# Designing a minibinder against an Rpn family nuclease

A lone tryptophan sits in one of the helices bordering the binding site on an Rpn family recombination-promoting nuclease/putative transposase from Saccharibacillus endophyticus. This protein, possibly represented here by one domain, was the target of a 65-residue minibinder. All structures and binding effects described are model predictions, and experiments might show otherwise.

Target sequence: MRAIRLKLPGFLIRCGADNPKFGIIKKEKIGAECQLINIEMQLFNKYDIEKRTLFYWSRRYGAQLSEGDPYQTLKKCATIHILNYSALPNQQVHNVFHLREDRSAITLIDDLEIHFLELSKLSDTLPNDGGLENGLWFLNGIELEHWEALKKSLETC

Starting binder: EKKIKVFTRVQRGDKYVEGEADFDIDKNTIENITITVNDDDDDDDEVERMKLMVKLIFKIVKYIL

Predicted starting complex, target first:
């Protein structure tokens, strides 16, 4: 299958706004977007996640405004990284970051939200809750090259 | 009814697969999924694996939010 033209929101200033004929899909449902979610899964550790997450978030968040727009129109931007390695010094699969004052933990604004989902911290056994860790467990199995069996199982689910 | 734009990218080396979809908060569902790849090799098992990862990521977004 040929690669389709990639539309990169925020970097393509004119993209989608005026004439969204799509390589990328035209959205039927309108809605004012309440927030933007960016999920990245990089299967190879480049040792740059801290800088990359801030860059990615900044570009997406800043692209919301055109010259003359009020700052009050900015919407929350959440960035989610799924990692196949341990990046943070704890045992938590799911870590969430916000902007907080260093001593009091007062949140400045909740528009910045960054998630890390660390597959390397999952249990060796399938979680029996059917929730986030269950889905991450299957995703991790695909990465570990057991995907033929997992592919069949996912198609029947 | 509220919809959140969800963008995903699964990358291994120079190959990547991207997805775009809408998350409907009220229905707790993912809709209007589009998947694109940057590699023209349709027979690449690794690309197919990354497409499957993108689809699975979209199925679990509701548990992240």
């Amino acid at each position: 299958m040929r690669a389709i033209r990639l539309k990169l929101p925020g970097f393509l200033i004119r993209c989608g706004a005026d004439n969204p004929k799509f390589g990328i899909i035209k959205k039927e449902k309108i809605g004012a977007e309440c927030q933007l979610i960016n999920i990245e899964m990089q299967l190879f550790n480049k040792y740059d996640i801290e800088k990359r997450t801030l860059f990615y978030w900044s570009r997406r968040y800043g692209a919301q405004l055109s010259e003359g727009d009020p700052y009050q129109t900015l919407k929350k931007c959440a960035t989610i990284h799924i990692l196949n390695y341990s990046a943070l010094p704890n045992q938590q699969v799911h870590n969430v970051f916000h902007l907080r004052e260093d001593r009091s933990a007062i949140t400045l604004i909740d528009d910045l939200e960054i998630h890390f989902l660390e597959l390397s911290k999952l249990s060796d056994t399938l979680p029996n809750d059917g929730g986030l860790e269950n889905g991450l467990w299957f995703l991790n199995g695909i990465e570990l090259e057991h995907w033929e069996a997992l592919k069949k199982s996912l198609e029947t689910c | 009814e509220k919809k959140i734009k969800v963008f995903t990218r699964v990358q291994r080396g120079d190959k990547y697969v991207e997805g775009e979809a809408d998350f409907d908060i009220d229905k707790n569902t993912i809709e209007n999924i589009t998947i694109t790849v940057n590699d023209d090799d349709d027979d690449d098992d690794e690309v197919e694996r990354m497409k499957l990862m993108v689809k699975l990521i979209f199925k679990i977004v509701k548990y992240i939010l």

The binder's first strand paired with the target strand running from Ile37 to Met41, while its helix lay across a largely nonpolar surface extending to that tryptophan, Trp147. Each mutant was built on, and compared with, the best design so far, called the working design.

## The paired strand and the helix

Val6→Lys/Tyr63→Ser greatly lowered predicted affinity. Val6, on the binder's first strand, had rested against target Ile37 and Ile39. Tyr63, near the end of the helix, had covered target Gly131 and Leu132 and hydrogen-bonded to the Gly130 backbone. The mutant had no reliable pose, but placing a charge among isoleucines and removing a ring are both plausible costs.

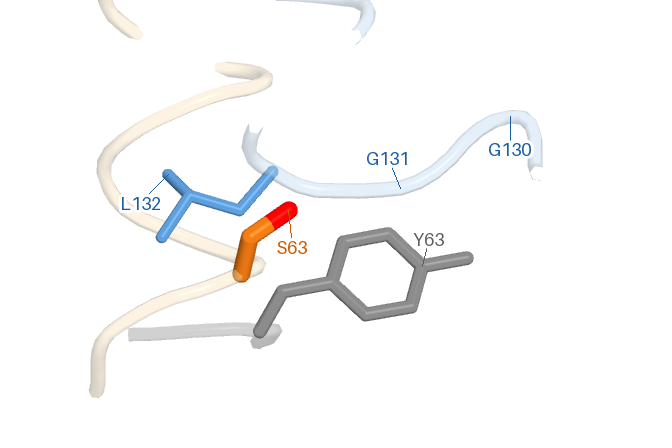
Tyr63→Ser near target Gly130, Gly131 and Leu132, with the old side chain gray, the new one orange and target residues blue. Only one of the repeated predictions is pictured each time, with dashes for its possible hydrogen bonds; only those that persist from model to model count as bonds in the text.

Modelled binding of Arg9→Tyr/Ile60→Asp/Val61→Ile was weaker than that of the working design. Arg9 had formed backbone hydrogen bonds with target Ile39 and Met41, which tyrosine only grazed. In the helix, Ile60 had lain against target Gly135 and Leu136, whereas aspartate, poorly suited to nonpolar surroundings, held no lasting contact. Ile61 gained packing on target Ile39, but the binder shifted and its Arg12 lost a salt bridge to target Glu143.

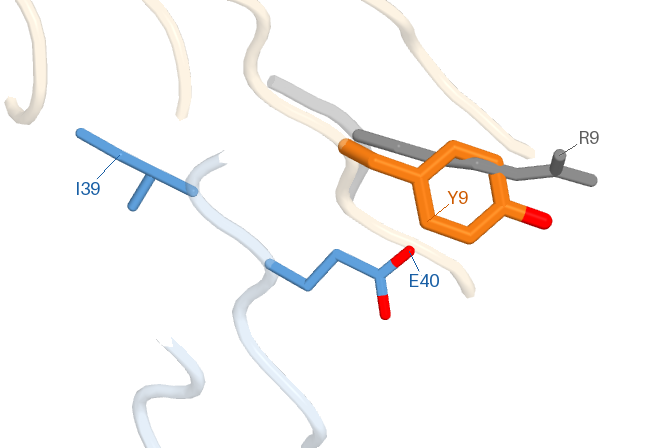
Arg9→Tyr beside target Ile39 and Glu40, with the old binder laid onto the new pose.

For Arg49→Phe/Lys59→Trp, both in the helix, the prediction was unfavorable. Arg49 had packed against target Ile142, Glu145 and Trp147 and hydrogen-bonded to the Ile142 backbone, a bond that a phenylalanine side chain cannot make. Lys59 had only brushed target Leu154 and Cys157. No dependable pose emerged, leaving the cause uncertain.

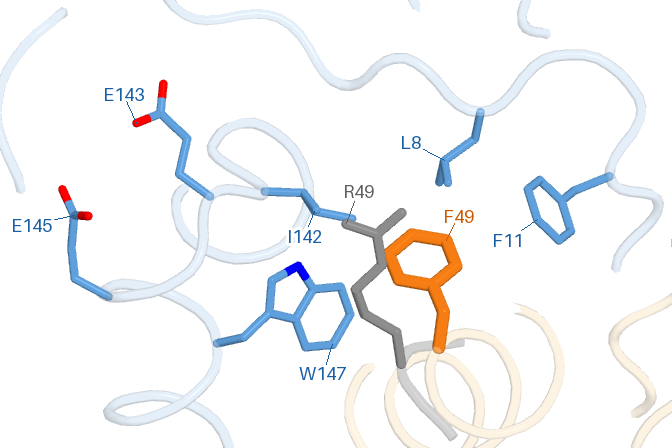
Arg49→Phe near target Ile142, Glu143, Glu145 and Trp147.

By the model's reckoning, Ile4→Ala/Ile60→Leu was a far stronger binder, and it became the working design. Ala4 kept the contact with target Ile37 and added Gln35, while Leu60 met the same target residues as before, Gly135 and Leu136. As the pose moved, binder Lys3 gained a backbone hydrogen bond to target Gln35, and binder Ile25 packed on that residue too. The smaller alanine may have let the strands pair further along, although leucine's share cannot be separated out.

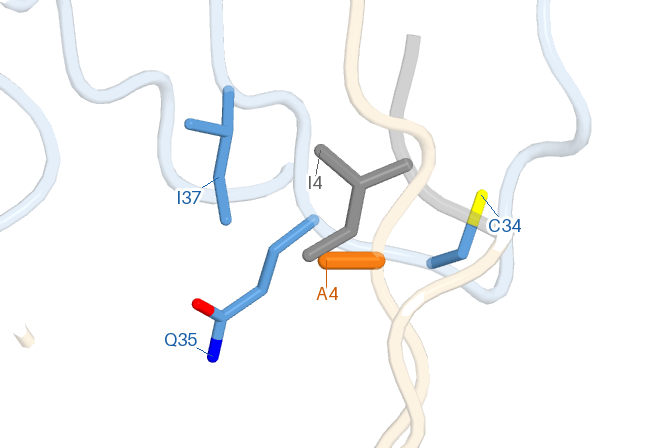
Ile4→Ala beside target Cys34, Gln35 and Ile37.

## The strand ends and the helix core

Against the working design, Gln11→Gly/Arg49→Glu likely lost on binding. Gln11 had secured the far end of the strand through backbone hydrogen bonds to target Met41 and Leu43. Glycine bonded to target Gly16 instead, and binder Arg9 lost its strand pairing as well. Glu49 gave up the packing on target Ile142. Glycine's flexibility may have frayed the strand, and glutamate may have been unwelcome near the target's acidic Glu143 and Glu145.

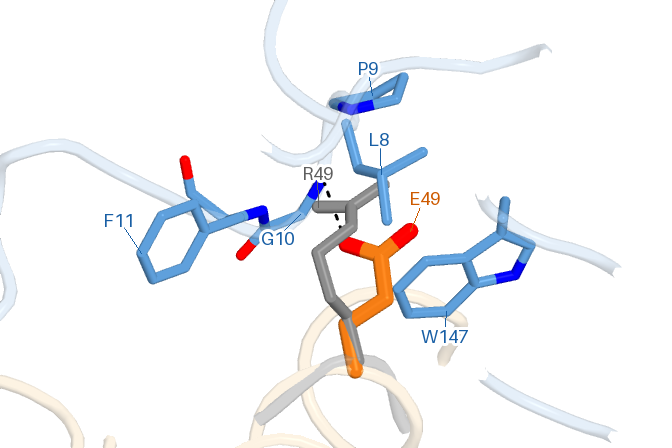
Arg49→Glu near target Pro9, Phe11 and Trp147, with the old binder laid onto the new pose.

Lys3→Ile/Val37→Pro/Asp45→Glu was predicted to preserve affinity and was not carried forward. Position 3 exchanged its backbone hydrogen bond to target Gln35 for one to Cys34. Binder positions 37, in the fourth strand, and 45, in the helix, had no steady contact before or after, consistent with the small effect.

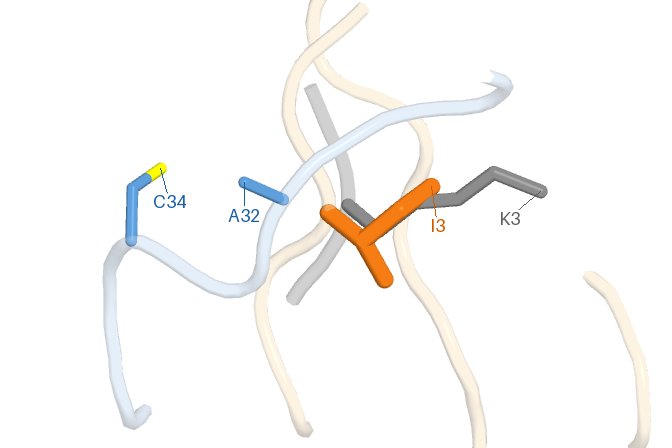
Lys3→Ile beside target Ala32 and Cys34.

Phe23→Leu/Leu56→Ala reduced computed affinity. Position 23, in the binder's second strand, only skimmed target Ile37 with either side chain. In the helix, Leu56 had reached target Phe138 and Leu139, but alanine reached only Phe138. Binder Arg9 and Gln11 also lost backbone bonds to target Met41, suggesting that the lost bulk unsettled the strand as well as the helix.

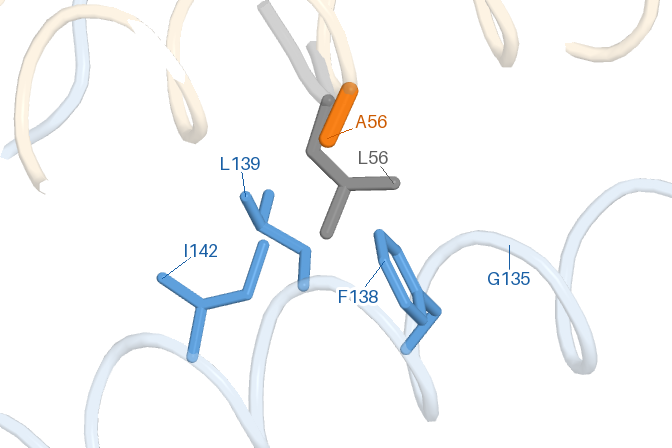
Leu56→Ala facing target Gly135, Phe138, Leu139 and Ile142.

Predicted binding of Lys3→Ile/Lys5→Leu/Thr8→Val was stronger, making this mutant the working design. Ile3 formed backbone hydrogen bonds with target Glu33 as well as Gln35, and binder Lys2 came to rest on Glu33. Leu5 retained its bonds to target Gln35 and Ile37 and added packing on Leu36. Val8 stayed on target Ile39, a natural partner for a nonpolar side chain. Since Lys3→Ile had earlier been part of a tie, the gain probably involved the other edits.

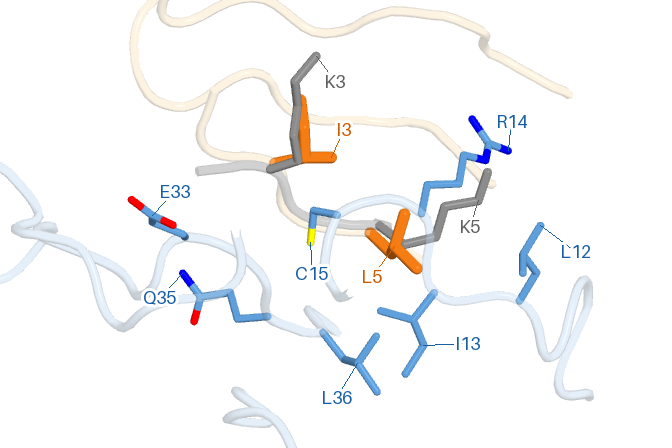
Lys5→Leu and Lys3→Ile near target Glu33, Gln35 and Leu36, with the old binder laid onto the new pose.

## Side chains along the first strand

The modelled effect of Phe7→Tyr/Arg9→His/Glu20→Asp was neutral, so the working design stood. Tyr7 kept phenylalanine's backbone bonds to target Ile37 and Ile39 and its packing on Arg60. His9 kept the bonds to target Ile39 and Met41 and also touched Lys21. Binder position 20 stayed clear of the target. Backbone pairing does not require one particular side chain, which may explain the tolerance.

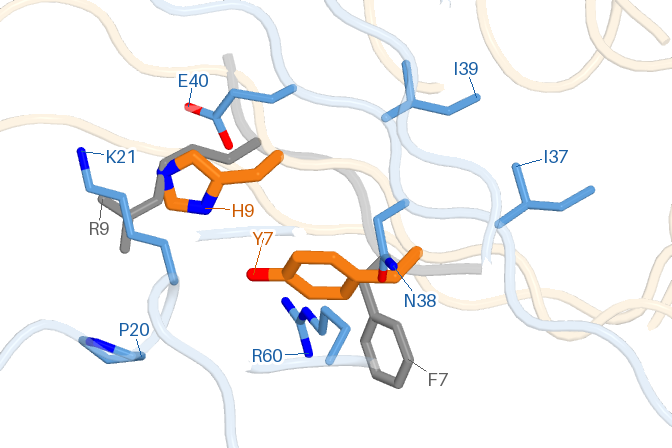
Arg9→His and Phe7→Tyr near target Lys21, Ile37, Ile39 and Arg60.

By the model's estimate, Ala4→Ile/Leu5→Lys/Ile64→Leu bound more weakly than the working design. Positions 4 and 5 kept their partners, target Gln35, Leu36 and Ile37, but binder Lys2 left target Glu33 and Val6 left Ile37. At the helix end, Ile64 had nestled against target Ile80, His115 and Leu117. Leucine made only glancing contacts, so branching may matter there.

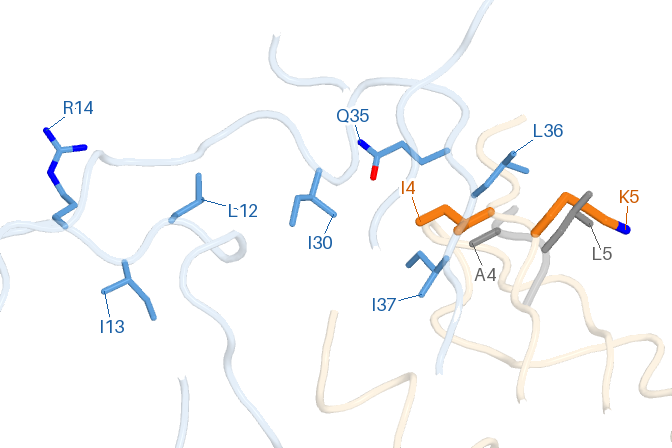
Leu5→Lys and Ala4→Ile near target Gln35, Leu36 and Ile37.

Ile3→Lys/Ala4→Ile/Leu5→Lys likely lost on binding too. This mutant restored the strand's original opening residues and left Ile64 alone. Lys3 lost the backbone bonds to target Glu33 and Gln35. Although Ile4 added target Leu36 and Lys5 kept its partners, binder Lys2 and Val6 lost the same contacts again. The repetition suggests that Ala4 and Leu5, singly or together, helped seat the strand.

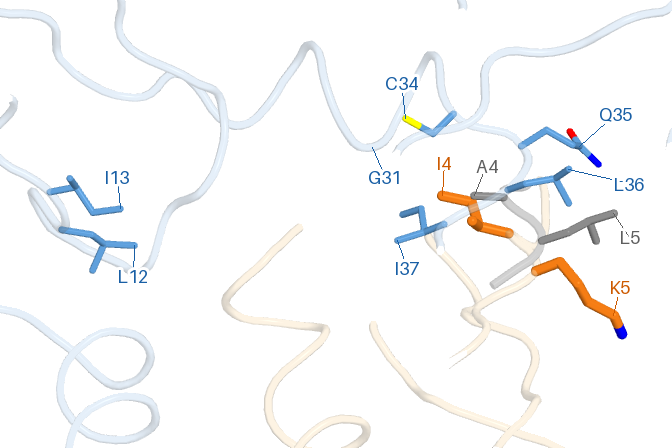
Leu5→Lys and Ala4→Ile beside target Cys34, Gln35, Leu36 and Ile37.

## The helix face and the margins of the site

Arg12→Gln/Leu56→Phe/Lys59→Phe was computed to preserve affinity and was set aside. Gln12, at the strand's end, packed on target Leu43 and Phe44 as arginine had. Phe56 kept target Phe138 and Leu139 and added Gly135, while position 59 made no steady contact in either form. The surface facing position 56 apparently had room for a ring without rewarding it.

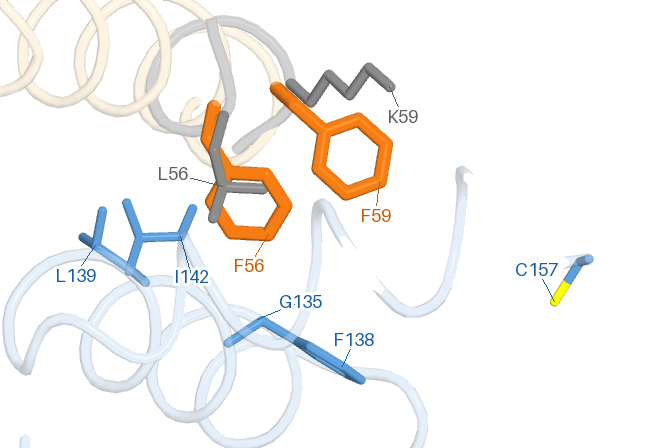
Leu56→Phe and Lys59→Phe near target Gly135, Phe138, Leu139 and Cys157.

Asp14→Trp/Tyr63→His left predicted affinity about unchanged, and the working design was retained. Loop position 14 did not engage the target with either residue. His63 covered target Gly131 and Leu132 just as tyrosine had, suggesting that a flat ring was enough and the hydroxyl dispensable.

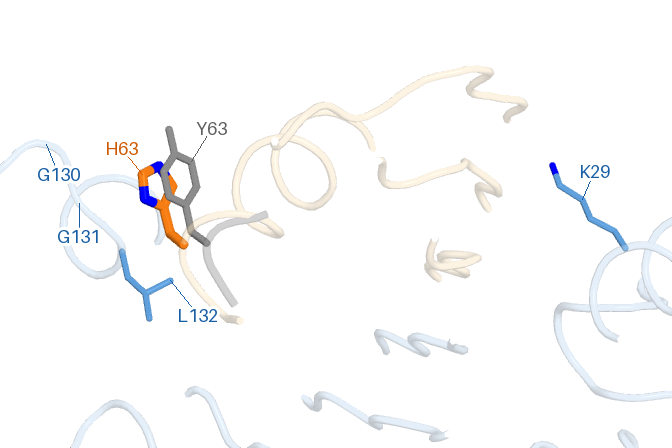
Tyr63→His near target Gly130, Gly131 and Leu132.

Modelled binding of Ile3→Phe/Lys59→Ile was stronger, and this mutant became the working design. Phe3 maintained the backbone bonds to target Glu33 and Gln35 and laid its ring against Lys27 and Ala32. In the adjusted pose, binder Glu1 bonded to the target Glu33 backbone, and Leu5 reached target Gly23 and Ile24. Position 59 still had no steady contact. The ring, able to cover a lysine's hydrocarbon stem, is thus the likelier contributor, though it was not tested alone.

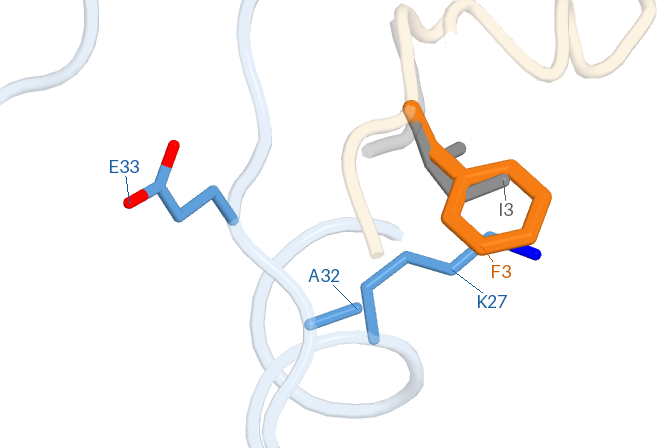
Ile3→Phe beside target Lys27, Ala32 and Glu33, with the old binder laid onto the new pose.

Val10→Met/Met50→Ser/Leu52→Ala was judged unfavorable for predicted binding. Strand position 10 traded target Leu43 for Met41, and helix position 50 remained out of contact. Leu52 had spanned target Ile142 and Trp147, whereas alanine kept only Trp147. Binder Phe3 also lost its packing on target Lys27 and Ala32, so the cost may have combined thinner helix packing with a displaced strand.

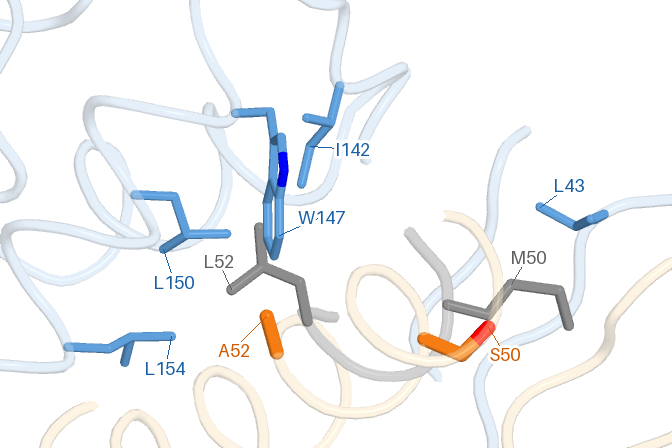
Leu52→Ala and Met50→Ser near target Leu43, Ile142 and Trp147.

By the model's reckoning, Ala4→Thr/Thr36→Lys/Val37→Pro was a far weaker binder. Thr4 still met target Gln35 and Ile37. In the fourth strand, previously unengaged position 36 now lay on target Asn19 and Phe22, and Pro37 lost valine's contact with target Met1. Binder Glu1 lost its bond to target Glu33, and Phe3 left Lys27 and Ala32. Branching at position 4 may have hindered seating, as isoleucine might have done earlier. Proline can disrupt a strand, but this same edit had appeared in a tie, so no single cause stands out.

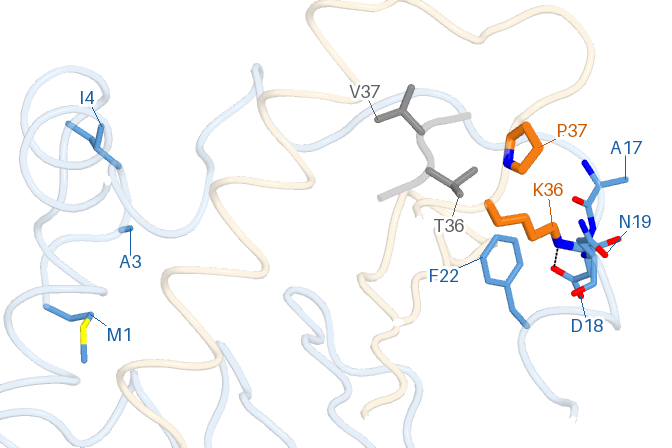
Thr36→Lys and Val37→Pro near target Met1, Asn19 and Phe22.

## The interface as a whole

The best design overall carried Lys3→Phe/Ile4→Ala/Lys5→Leu/Thr8→Val/Lys59→Ile/Ile60→Leu. It was predicted to bind far better than the starting binder, with a confidently modelled interface.

Final binder: EKFALVFVRVQRGDKYVEGEADFDIDKNTIENITITVNDDDDDDDEVERMKLMVKLIFILVKYIL

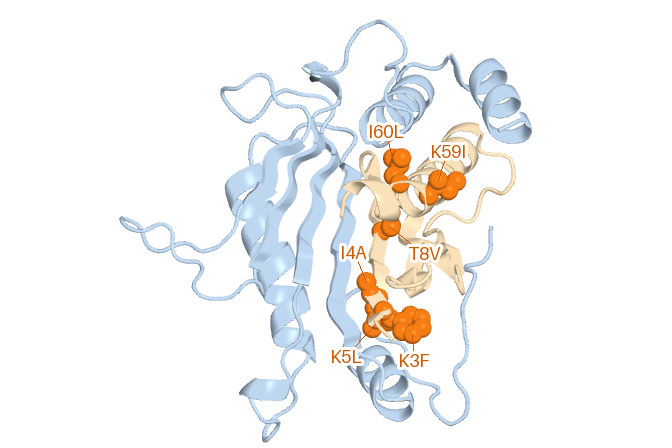
The final complex, with the target pale blue, the binder pale orange and side chains that differ from the start as orange spheres.

The predictions favor a binder strand that pairs with the target from Glu33 through Leu43. They favor an aromatic ring at binder position 3 against target Lys27 and Ala32, a small alanine at 4, leucine at 5 toward target Ile24 and Leu36, and valines at 6 and 8 against target Ile37 and Ile39. Tyrosine at 7 and histidine at 9 appear tolerable.

On the binder helix, they favor arginine at 49 and leucine at 52 against target Ile142 and Trp147, with Met53 and Ile57 retained against target Leu139. Position 56 suits leucine or phenylalanine, 60 leucine, 63 a ring over target Gly131 and Leu132, and 64 isoleucine against target Ile80 and Leu117.

They argue against charge at binder positions 6 and 60, branched residues at 4, glycine at 11, replacing Arg49, and small side chains at 52, 56 or 63. Because every mutant combined edits, these preferences remain inferences.